# Designing a minibinder against a phage tail protein

A tryptophan sits on a helix of the target, a phage tail protein from Burkholderiales, in a mostly helical site that mixes nonpolar and charged side chains. The structures and binding outcomes that follow all come from computation, not experiment.

Target: MAFNLTPTETFKETVTVNVKQANGGWKQDSYIGEFKRASEEERKALAALSDVDLVRDRLVGWSMKDDNKNDVPFTPENLDALCSFTAAVRETAVTFWQANLGAKQKN

Starting minibinder, 94 residues: SFTDEFESPEQARNYARREAMFIAFEYAERGSEAAQELYEALVEADVSDPDEIARVAEGLVEELERRDGEIDRELAEEVGELADGYLEAVEEEQ

Each trial changes the current lead, the best design so far. Substitutions always refer to the binder.

## F6→M/Q11→Y

Loop residue F6 rests against target K44 and A48, while Q11 in helix 1 grazes A48. Would these substitutions disrupt binding?

Prediction: Yes, binding is disrupted. No reliable pose emerges, and either substitution could be responsible.

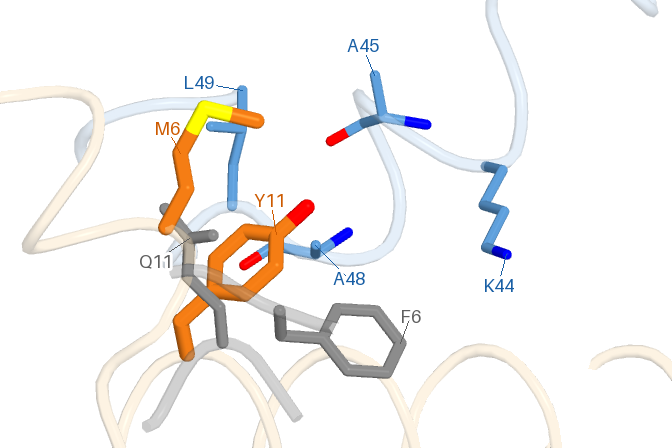
F6→M/Q11→Y overlaid on the earlier pose near target K44, A48 and L49, with old side chains gray, new ones orange and target residues blue. Dashes in these pictures mark polar contacts in a single prediction; some don't hold up in repeat predictions, and the text doesn't count them.

## E44→Y

Binder E44, in helix 2, just brushes target R90. Is E44→Y an improvement over the current lead?

Prediction: Yes, an improvement, and it carries forward. Y44 lightly touches target R90 and E91. Removing a negative charge near E91 may help, though such faint contacts explain little.

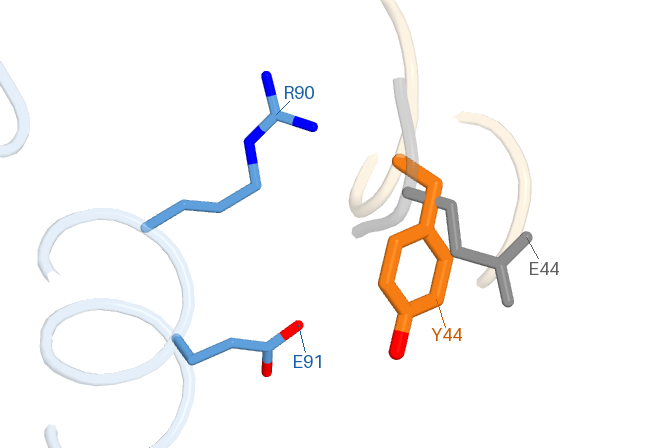
E44→Y beside target R90 and E91.

## Y44→E/G59→A

Binder Y44 skims target R90 and E91; G59, in helix 3, has no lasting contact. How does changing both affect recognition?

Prediction: Recognition suffers. E44 makes a backbone-mediated hydrogen bond with target R90, and A59 stays clear. Losing tyrosine is the likely cost, given the previous trial.

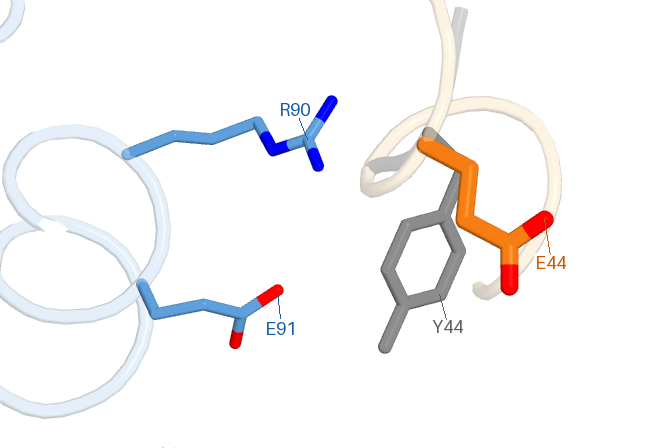
Y44→E beside target R90 and E91.

## F22→M/D46→E

F22, in helix 1, lies against target R43, W97 and L101; loop residue D46 makes no stable contact. Would this pair disrupt binding?

Prediction: No, it enhances binding, and both substitutions are kept. M22 retains the same partners, perhaps fitting them more flexibly, and E46 grazes target T86. Binder R17 gains a salt bridge to target D51, and Y15 a backbone hydrogen bond to A47, while R18 loses its bond to the L49 backbone. Neither substitution can be credited alone.

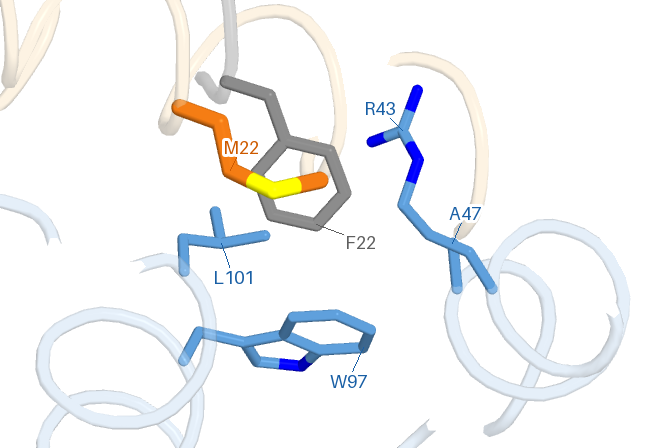
F22→M among target R43, A47, W97 and L101.

## Y15→R/E19→D

In helix 1, Y15 covers target K44, A47 and A48, and E19 forms a salt bridge with R43. Does this variant improve on the current lead?

Prediction: No, it's a large step backward, with no dependable pose. Arginine may be repelled by target K44, and the shorter aspartate may fall short of R43.

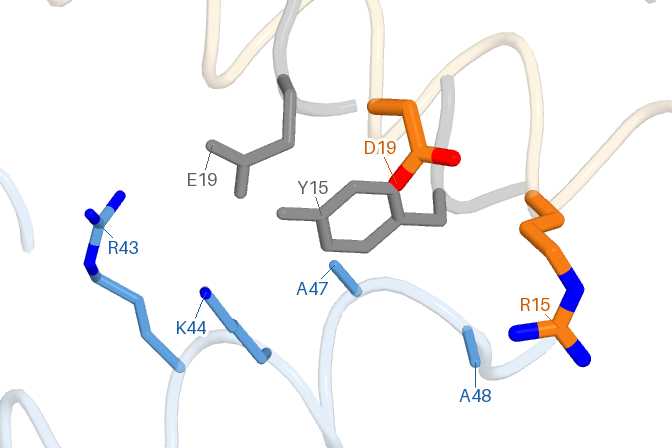
Y15→R/E19→D near target R43, K44, A47 and A48.

## R17→A

Binder R17 pairs its charge with target D51. What does alanine here do to recognition?

Prediction: Recognition suffers badly. A17 loses touch with the target. Binder R18 regains its bond to the L49 backbone, but V43 lifts off target R90 and V94, and Y44 off R90. The salt bridge probably helps seat the wider interface.

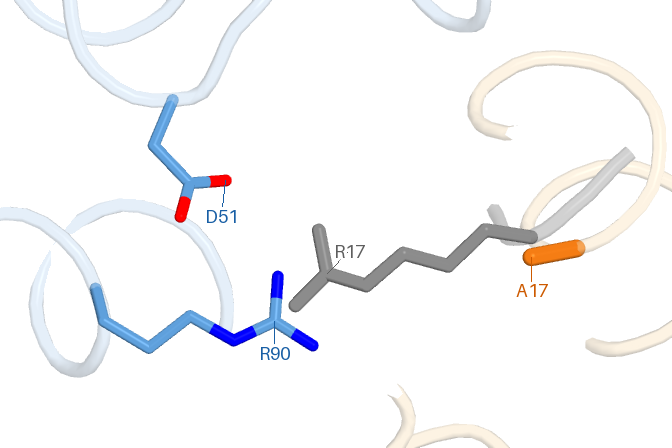
R17→A with target D51 and R90.

## Y15→H/E29→F

Binder Y15 lies over target K44, A47 and A48; E29, further along helix 1, has no regular partner. Would these substitutions disrupt binding?

Prediction: Yes, severely, and the pose becomes uncertain. Histidine may cover that patch less well, although F29 could also contribute.

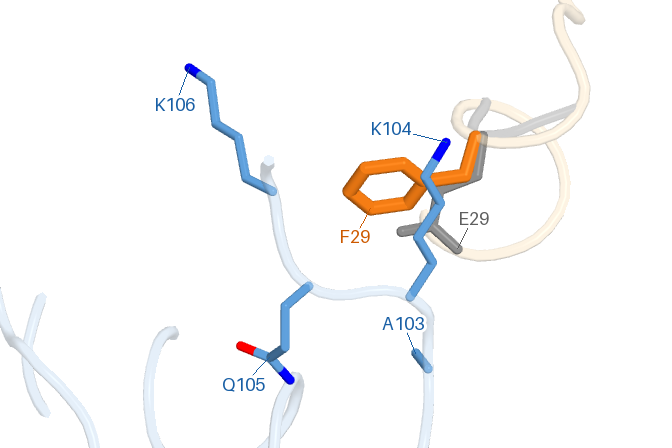
E29→F overlaid on the earlier pose near target A103, K104, Q105 and K106.

## R17→N/V43→K

Binder R17 bridges to target D51, and V43 in helix 2 sits against R90 and V94. Is this variant better than the current lead?

Prediction: No, it's a step backward. N17 hydrogen-bonds to target R90. K43 forms a salt bridge with E91 and still touches V94, and both K43 and binder L42 make backbone-mediated bonds with R90. These gains apparently cannot offset losing the D51 bridge and Y44's contact with R90.

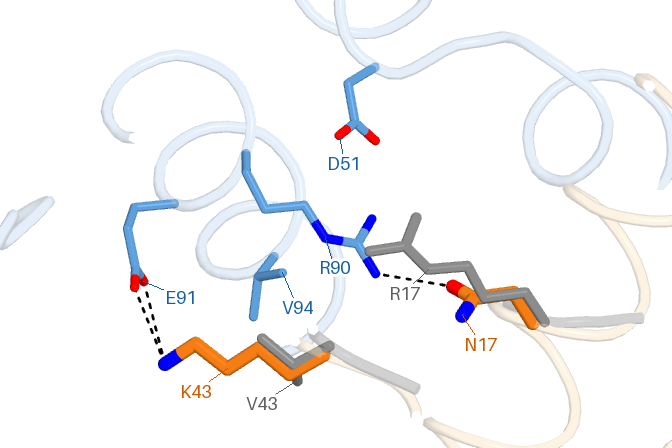
R17→N/V43→K among target D51, R90, E91 and V94.

## M21→E/E46→H

Binder M21 only brushes target V94, and E46 does the same with T86. How does recognition respond to this pair?

Prediction: Recognition suffers. E21 forms a salt bridge with target R90, while H46 has no lasting contact. The R17–D51 bridge, Y15's backbone bond and V43's contact with R90 disappear. Binder R17 and R18 now lie near the like-charged R90, so the new bridge may come at the price of repulsion.

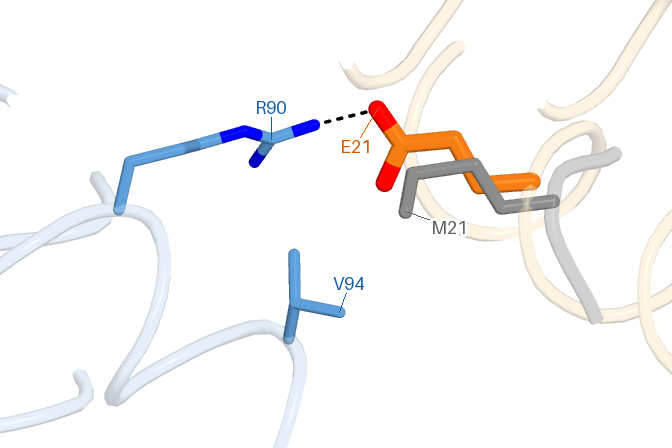
M21→E beside target R90 and V94.

## N14→L/Y15→F

Binder N14 hydrogen-bonds to the target's A48 backbone and touches A48 and L49; Y15 covers K44, A47 and A48. Would changing both disrupt binding?

Prediction: Yes, drastically, leaving no trustworthy pose. Leucine cannot supply the side-chain hydrogen bond and phenylalanine lacks the hydroxyl; either loss might matter.

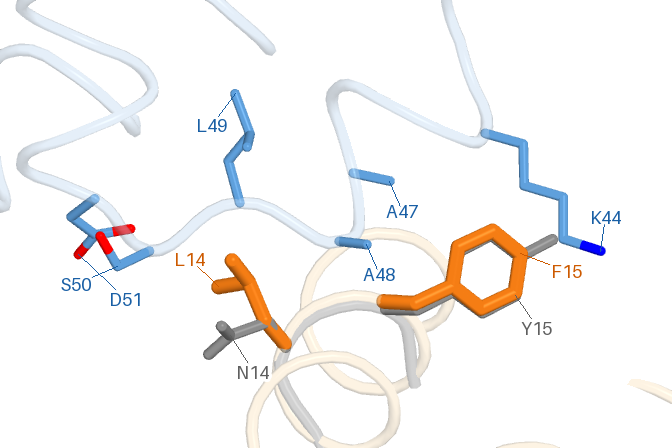
N14→L/Y15→F overlaid on the earlier pose near target K44, A47, A48 and L49.

## R17→Y/Y39→F

Binder R17 pairs with target D51, and Y39 in helix 2 hydrogen-bonds to Q98. Does this variant beat the current lead?

Prediction: No, it's far worse, and no convincing pose is found. The charge and the hydroxyl behind those links both go, though their separate costs are unknown.

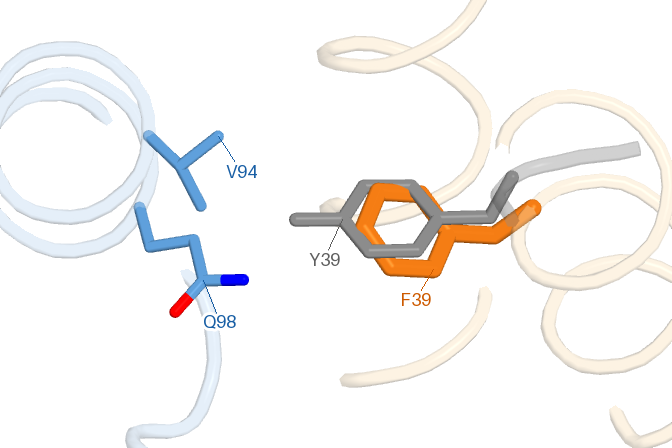
Y39→F overlaid on the earlier pose near target V94 and Q98.

## M22→I

Binder M22 nestles against target R43, W97 and L101. What effect does isoleucine have on recognition?

Prediction: Recognition suffers greatly, and the model cannot place the binder reliably. Phenylalanine and methionine both fit here, so isoleucine's shorter reach or its branching next to the backbone is the likely problem.

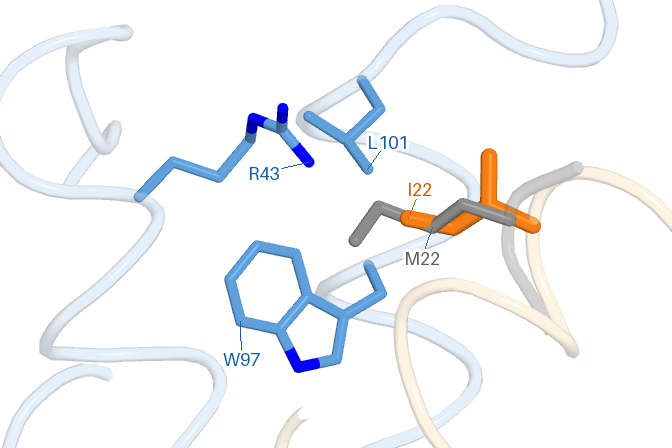
M22→I among target R43, W97 and L101.

## F6→W/E19→H

Binder F6 leans on target K44 and A48, and E19 pairs with R43. Would these substitutions disrupt binding?

Prediction: Yes, heavily, with no settled pose. Histidine lacks the negative charge that suits R43, and tryptophan may fit the F6 site poorly.

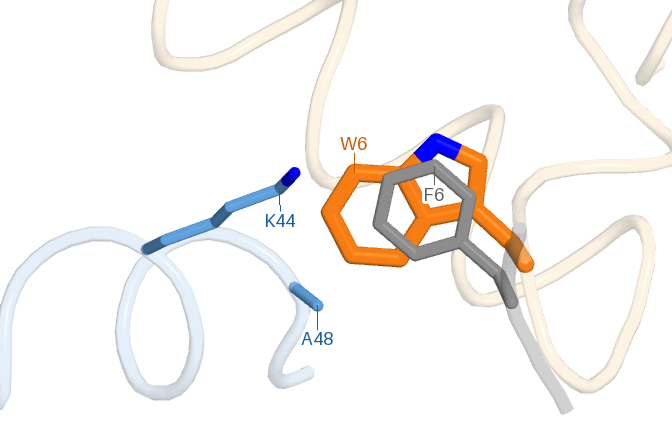
F6→W beside target K44 and A48.

## R17→W/Y39→L

Binder R17 and Y39 make polar links to target D51 and Q98, respectively. Is this variant an improvement?

Prediction: No, it's a major step backward, without a credible pose. Neither new side chain can reproduce the old link, which suggests that hydrophobic bulk is a poor replacement.

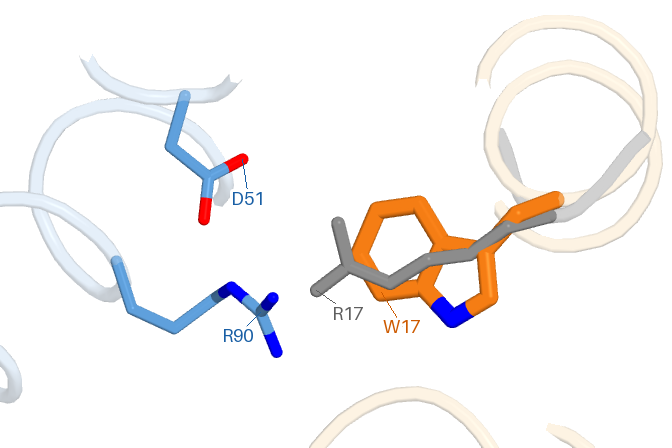
R17→W with target D51 and R90.

## R18→N/E37→R

Binder R18 touches target A47 and W97 and forms a salt bridge with D51; E37, in helix 2, has no steady partner. How does this pair affect recognition?

Prediction: Recognition improves greatly, and both substitutions carry forward. N18 touches target A47 and hydrogen-bonds to its backbone, while binder M21 settles onto V94. The compact asparagine may allow a closer fit and leave D51 to R17. R37 makes no stable contact, but an indirect contribution remains possible.

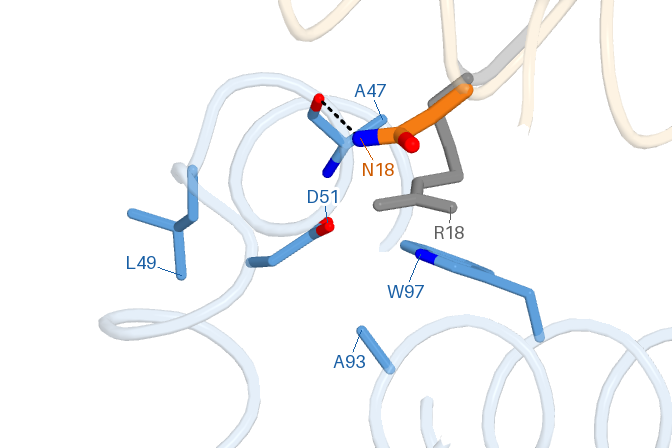
R18→N near target A47, D51 and W97.

## E26→Y/Y44→T

Binder E26 touches and hydrogen-bonds to target Q105, and Y44 rests on R90. Would these substitutions disrupt binding?

Prediction: Yes, binding weakens. Neither Y26 nor T44 keeps hold of the target, and either lost contact could explain the decline.

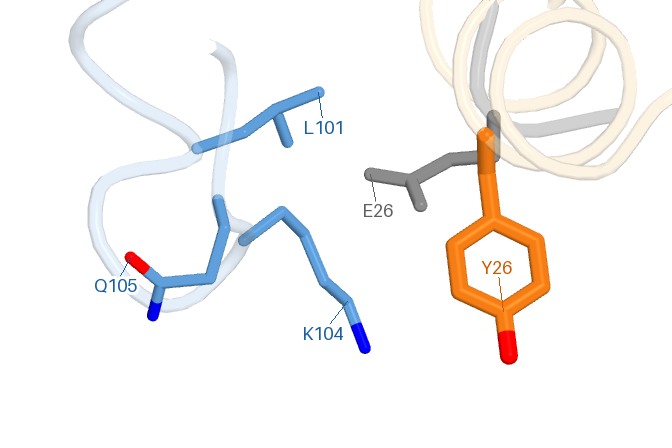
E26→Y near target L101, K104 and Q105.

## The final design

The best design combines R18→N/F22→M/E37→R/E44→Y/D46→E. It has a confidently modelled interface and is predicted to bind far better than the start.

Final sequence: SFTDEFESPEQARNYARNEAMMIAFEYAERGSEAAQRLYEALVYAEVSDPDEIARVAEGLVEELERRDGEIDRELAEEVGELADGYLEAVEEEQ

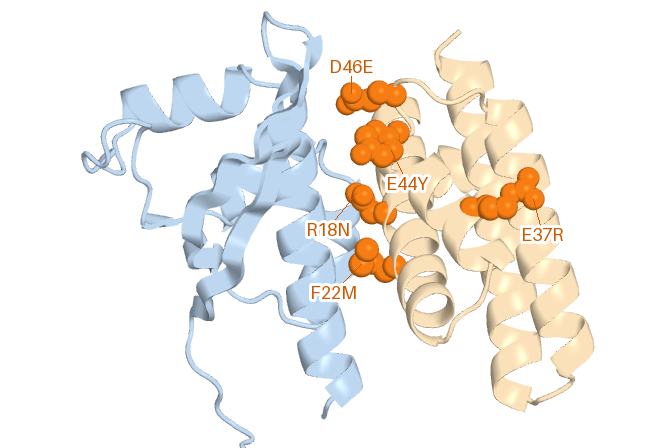
The final complex, with the target pale blue, the binder pale orange and side chains that differ from the start as orange spheres.

## What this target wants

The predictions favor an interface carried by binder helix 1. Aromatic F6 and Y15 cover the target's K44–A48 patch, and the small amides N14 and N18 bond to its backbone. Positive R17 meets target D51, and negative E19 meets R43. Nonpolar M21, M22 and F25 spread over target V94, W97 and L101, with polar E26 reaching Q105. From helix 2, Y39 offers a hydroxyl to target Q98, V43 rests on R90 and V94, and Y44 adds a ring against R90.

Single substitutions argue most directly for keeping arginine at binder position 17, avoiding isoleucine at 22, and choosing tyrosine over glutamate at 44. Paired trials also caution, less certainly, against replacing F6, Y15, E19 or Y39. New salt bridges to target R90 or E91 are not favored when they cost the bridge to D51.